User: The target is a GIY-YIG nuclease family protein from the Bacteroidota/Chlorobiota group.

Target sequence: MDVQYYTYILKSTKDGKYYYGHSKDLTKRLKEHNAGKVRSTKGRRPFVILYSETFTSKSEAYKREIYFKSIEGYNYLRENRII

Starting nanobody, numbered sequentially along the chain: EVQLVESGGGVVQPGGSLRLSCAASGFTIGDYILYWYRQAAGIERELIASIQVEGYIVYVKSVKGRFTISRDNSENTMYLQMNSLRAEDTGLYYCAKARVRRVGGRRITAASPAYWGQGTLVTVSS

Folding the sequences together gives this model.
Amino acid sequence: MDVQYYTYILKSTKDGKYYYGHSKDLTKRLKEHNAGKVRSTKGRRPFVILYSETFTSKSEAYKREIYFKSIEGYNYLRENRII
Amino acid sequence: EVQLVESGGGVVQPGGSLRLSCAASGFTIGDYILYWYRQAAGIERELIASIQVEGYIVYVKSVKGRFTISRDNSENTMYLQMNSLRAEDTGLYYCAKARVRRVGGRRITAASPAYWGQGTLVTVSS
């Protein structure tokens, strides 16, 4: 299987708050955030990876991201001490 | 099974240098995200640096340019070279490993370290 997608949570080392996303290449995306190439996160750098999950479809990775942004996803993340 | 043993701490003067080691057993060090944390008296442990599986390194602002993380896969050991040490760098230094779990063929990685070493003490005093 050569196609993988990631749902990820980053933690800002500056403000302690989180950023949620999905990507085909997690490390490349982290580098983009930390290089200041993403305007919404530029002022919160640097970030570390807090959590990731792999999927074989982009649609599933996106659905997982949406889930983490929901009330149910927040509860899951808290209960498993991810956040 | 998984163990992390920190060493290399000691007493140095401001401006001095130390090299910390984190010897790992029970896992291959290059397969995981690794971290250095420190804890000063009366303060929570704070992340200071991490190294990703493929070698990308992140430093917090307070240590960037002074500290260098590295790893030696043949020795299964991570290092922290600390230069230009300051009094505020005094504390107990820990290495940590990201937790990885497999659920239904999915790989889940979490930065909530399941394993800590006992730490190595760094004292910077004049």

All structures and binding outcomes here are predictions, with no experiment behind them.

The first candidate is I108V in CDR3, where the isoleucine rests against target Y51 and E53. What happens?

Model: The prediction is essentially unchanged, so the starting design remains the parent. Valine reaches the same two residues, suggesting that isoleucine's extra carbon adds little.

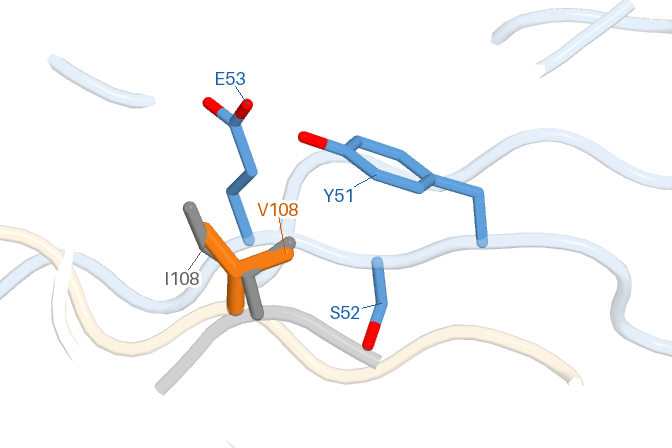
I108V beside target Y51, S52 and E53, with the old side chain gray, the new one orange and target residues blue. Throughout, dashed lines are the polar contacts of just the one model drawn; the text goes by what most predictions agree on, which may be fewer bonds.

User: What about S50A with Y56Q in CDR2? S50 grazes target V48, while Y56 lies against target L30 and K31 and hydrogen-bonds to N34.

Model: The pair is predicted to bind worse and is dropped. No reliable binding pose emerges. Losing the aromatic ring against the target helix could explain this, but the two replacements cannot be separated.

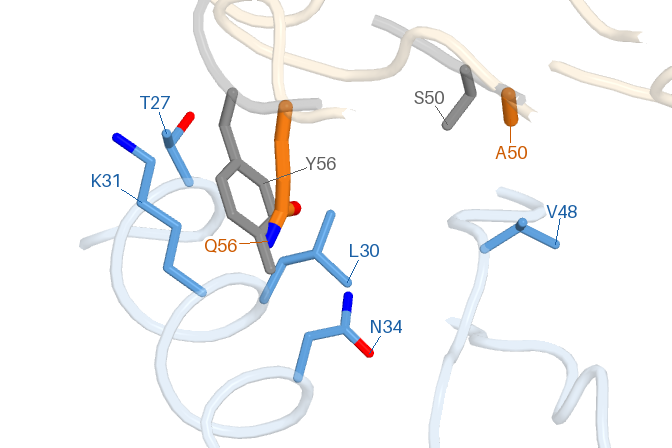
S50A and Y56Q with target L30, K31, N34 and V48.

User: And I108L, at the position touching target Y51 and E53?

Model: It comes out ahead in the prediction and becomes the parent. Leucine only brushes target S52 and E53, but binder Q52 now meets target V48 and hydrogen-bonds to the I49 backbone, and binder V53 contacts I49. The benefit may come from CDR2 seating differently.

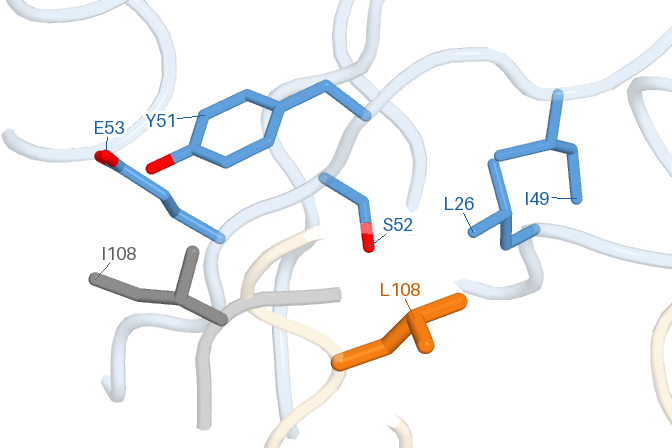
I108L with target I49, Y51, S52 and E53.

User: Next is Q52Y with V58Y. Besides that backbone bond, Q52 contacts target L30 and V48; V58 sits against target P46 and V48.

Model: Predicted binding is far worse, and the parent stays. The nanobody has no dependable placement. Two large rings may crowd the area around target V48, though either alone could be responsible.

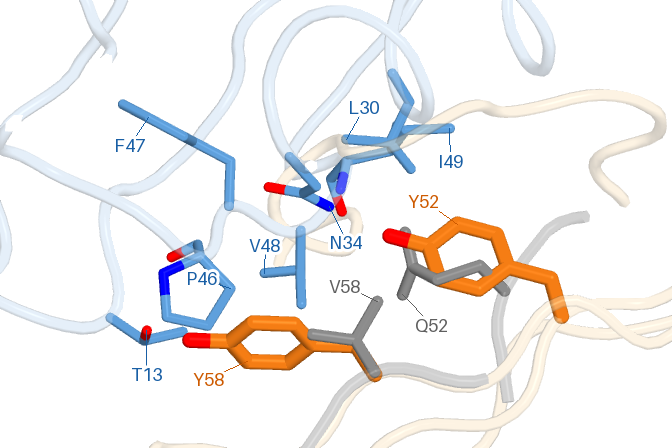
Q52Y and V58Y laid onto the parent's pose, near target L30, P46, V48 and I49.

User: How does Y56L with A114G fare? Y56 engages target L30, K31 and N34, while A114 in CDR3 has no consistent target contact.

Model: It falls behind in the prediction and is not kept. Leucine retains only target K31, and G114 makes no lasting contact. The lost packing and hydrogen bond are plausible causes, although glycine could also loosen the loop.

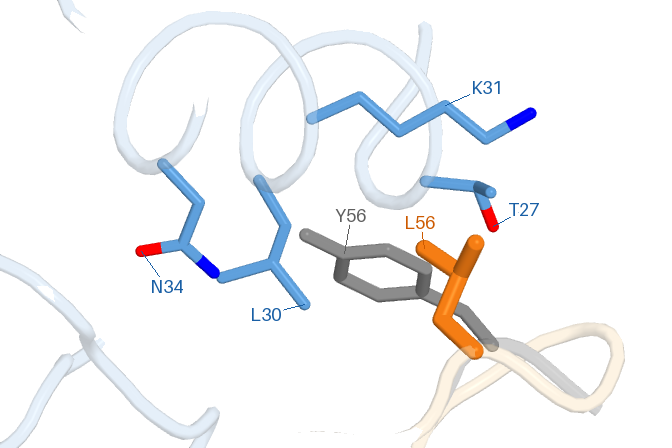
Y56L beside target L30, K31 and N34.

User: What does V58Y do alone, replacing the valine against target P46 and V48?

Model: It is predicted to bind far worse and is discarded. No convincing pose is found, so this replacement is damaging even without Q52Y. The site probably has room only for a compact side chain.

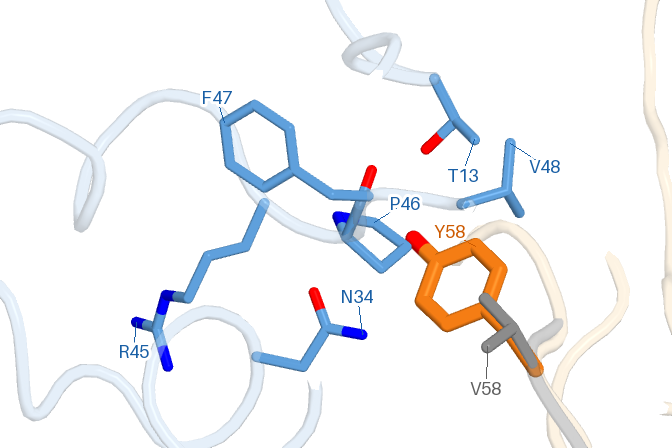
V58Y laid onto the parent's pose, near target P46, F47 and V48.

User: A110 in CDR3 lightly touches target L50 and Y51. What about A110R?

Model: The prediction is about level, leaving the parent in place. Arginine lies against target Y51 and hydrogen-bonds to the N80 backbone. The cost of ordering a long, flexible side chain may offset those contacts.

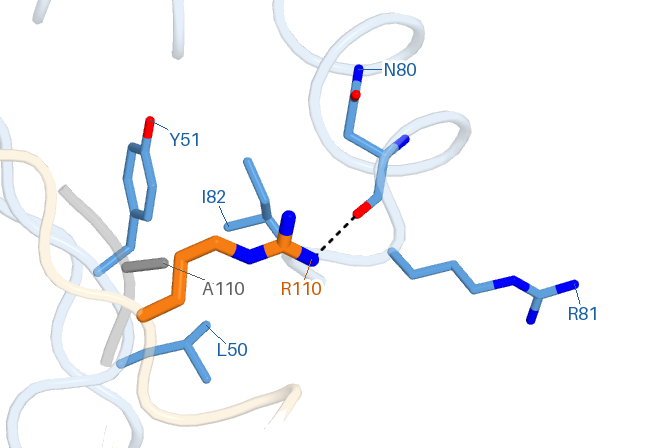
A110R with target L50, Y51 and N80.

User: And R106N, where the CDR3 arginine just skims target T54?

Model: Predicted binding hardly moves, and R106 stays. Asparagine has no persistent target contact, so this side chain seems to contribute little in this parent.

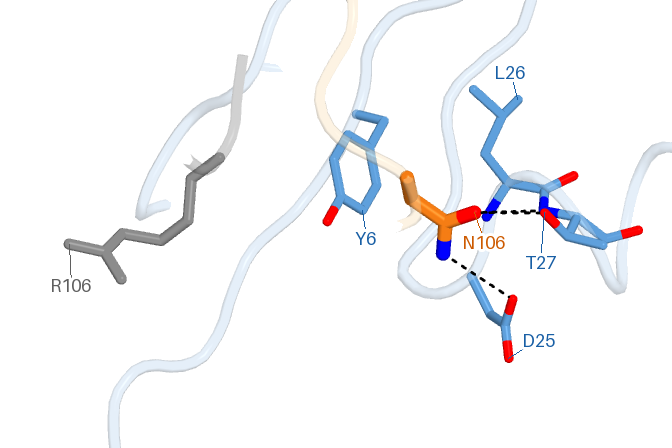
R106N with the parent laid onto the new pose, showing target Y6, D25, L26 and T27.

User: E54 in CDR2 rests on target T27, near the similarly negative D25. What does E54G do?

Model: It roughly ties in the prediction and is not adopted. Glycine scarcely reaches target T27. Relief from charge repulsion may balance the lost packing.

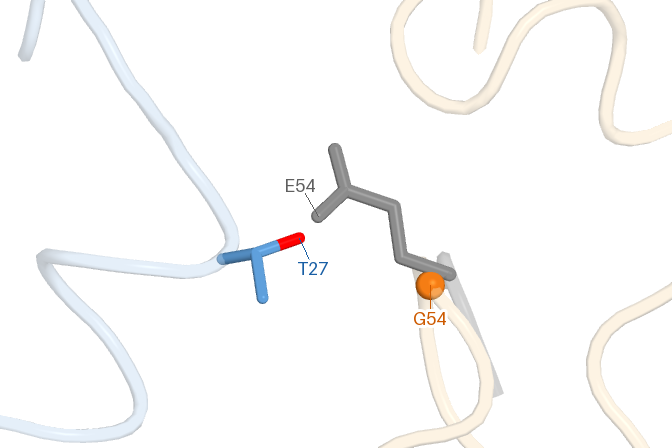
E54G beside target T27.

User: Next is Y56W, replacing the tyrosine that contacts target L30 and K31 and bonds to N34.

Model: This candidate comes out far behind in the prediction, so tyrosine stays. It has no trustworthy pose. Aromatic character alone seems insufficient: tryptophan is bulkier and lacks tyrosine's hydroxyl.

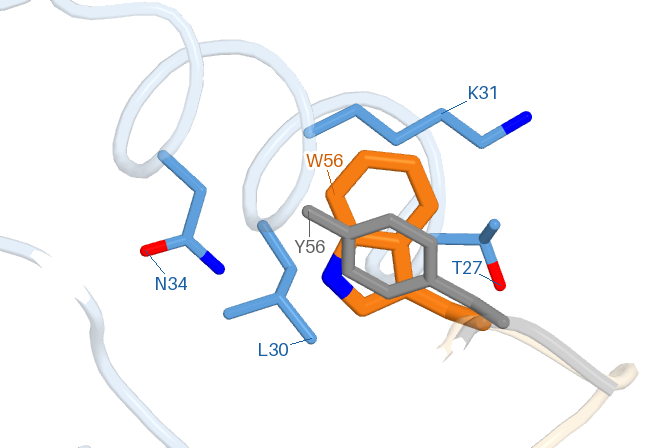
Y56W with target L30, K31 and N34.

User: What about S50Y, where the serine makes only glancing contact with target V48?

Model: It is predicted to bind much worse and is rejected. The complex has no well-defined arrangement. A residue with little contact can still occupy a tight space, and tyrosine probably overfills this one.

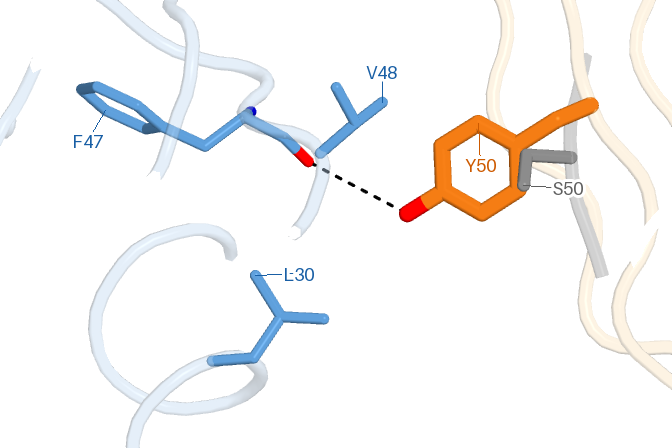
S50Y near target L30, F47 and V48.

User: A111 in CDR3 contacts target I49 and L50, pairing backbone to backbone with L50. How does A111M compare?

Model: There is no appreciable predicted difference, and the parent stands. Methionine keeps the backbone hydrogen bond but loses the packing, suggesting that the main chain matters most here.

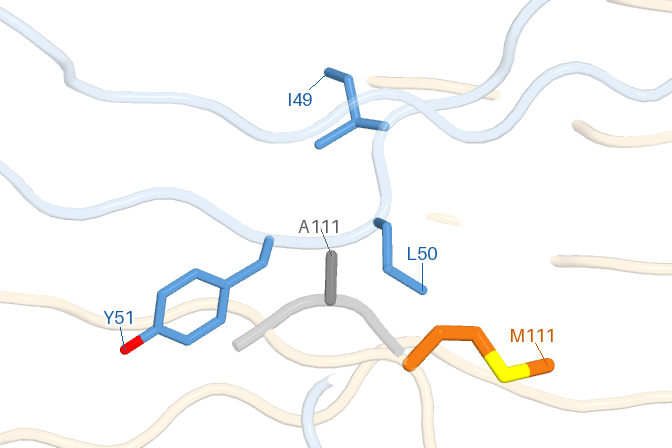
A111M beside target I49, L50 and Y51.

User: And T109K? The threonine's backbone hydrogen-bonds to that of target S52.

Model: It is predicted to bind about as well, so T109 remains. Lysine leans on target Y51, and binder L108 takes over the S52 bond. Binder R107 gains contact with target E53, while framework V60 loses target T13. The loop apparently adjusts without net benefit.

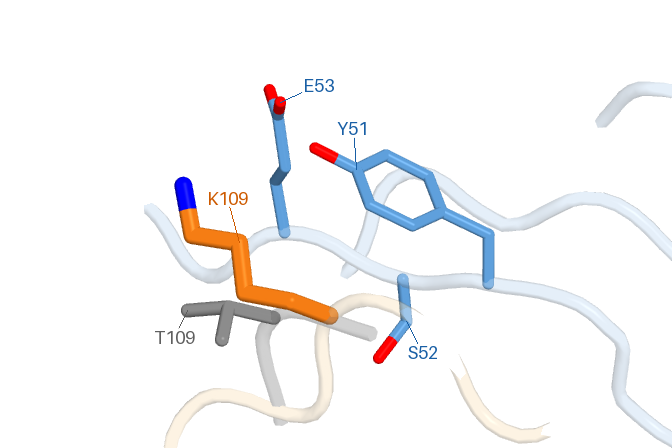
T109K with target Y51, S52 and E53.

User: V53 in CDR2 sits against target I49. What happens with V53L?

Model: It is predicted to bind better, giving a new parent with both V53L and I108L. Leucine makes only faint contact with target L26, T27 and I49, so the contacts do not readily explain the gain.

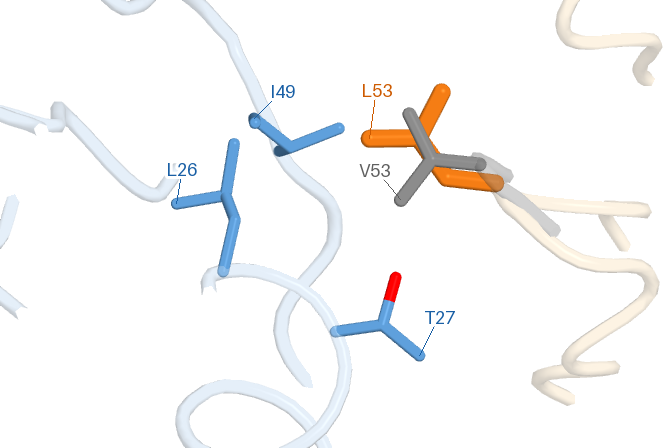
V53L among target L26, T27 and I49.

User: What about R107T, where the arginine now only brushes target S52 and T54?

Model: The prediction puts it on a par with the parent, which is retained. Threonine pairs its backbone with that of target T54, and binder L108 gains contact with target Y51. Such a bond needs no particular side chain, which may explain the tolerance.

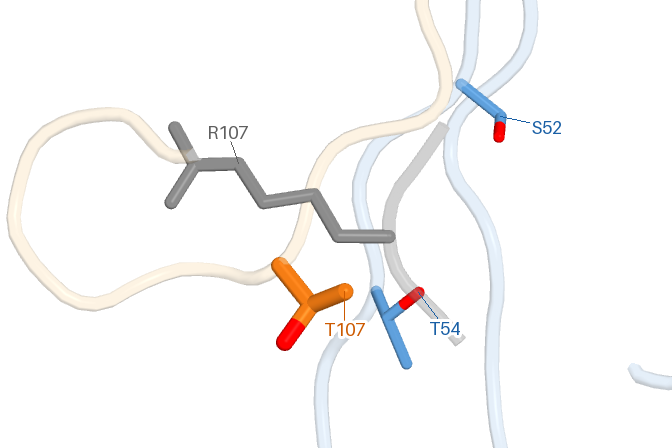
R107T beside target S52 and T54.

User: Next, E54G comes with L108I. E54 contacts target T27 near D25, and L108 makes a backbone hydrogen bond to target S52.

Model: Together they land far behind in the prediction, and the parent is unchanged. Glycine has no steady contact, while isoleucine settles against target Y51 and E53. Binder I33 gains contact with target I49, and binder Y35 bonds to that residue's backbone. Losing target T27 may matter more beside binder L53, but E54G alone is neutral in the earlier parent, and the contacts do not account for so large a drop.

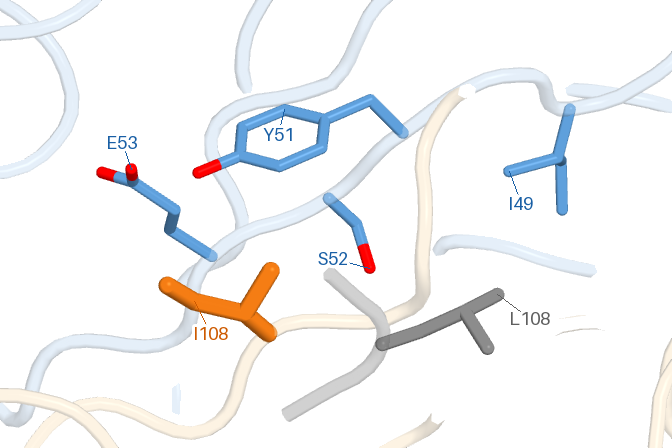
L108I with target I49, Y51, S52 and E53.

User: And L108I with A110N? L108 has that bond to target S52, and A110 grazes target L50 and Y51.

Model: This pair comes out ahead in the prediction and is carried forward. I108 contacts target Y51 and E53, and N110 also rests on Y51. Binder I33 and L53 meet target I49, and binder Y35 bonds to its backbone. Fuller coverage of this strand may help, but neither replacement is isolated in this parent, and several of these contacts also appear in the previous candidate.

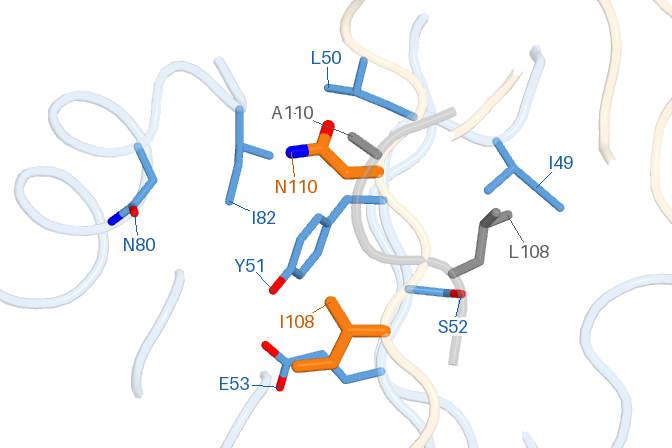
L108I and A110N with target I49, L50, Y51 and E53.

User: Which design is best overall, and what does this target want from a binder?

Model: The best carries V53L and A110N, with position 108 back at its original isoleucine. It is predicted to bind far better than the start, with a confidently modelled interface.

Its sequence: EVQLVESGGGVVQPGGSLRLSCAASGFTIGDYILYWYRQAAGIERELIASIQLEGYIVYVKSVKGRFTISRDNSENTMYLQMNSLRAEDTGLYYCAKARVRRVGGRRITNASPAYWGQGTLVTVSS

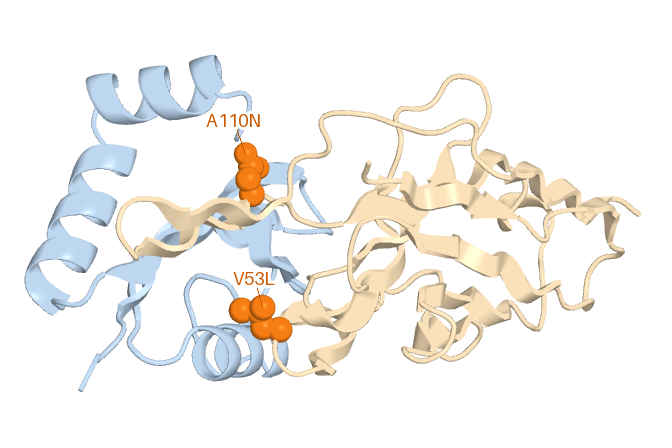
The whole final complex, with the target pale blue, the binder pale orange and the V53L and A110N side chains as orange spheres.

The predictions favor a CDR3 that runs along the target's strand, with binder residues 107, 109 and 111 pairing backbone to backbone with target T54, S52 and L50. Those positions tolerate the side chains tried. Between them, aliphatic I108 and polar N110 cover target Y51, although the preference for isoleucine or leucine at 108 appears to depend on the other replacements.

Around target V48 and I49, the favored arrangement combines hydrophobic contacts from binder I33, L47 and L53 with hydrogen bonds from binder Y35 and Q52 to the I49 backbone. CDR2 looks the most selective: it does best with a small residue at 50, compact valine at 58, and tyrosine at 56 against target L30, K31 and N34.

The predictions argue against bulky rings at binder positions 50 and 58, against exchanging Y56, since every candidate doing so falls behind, and against combining E54G with I108 when L53 is present.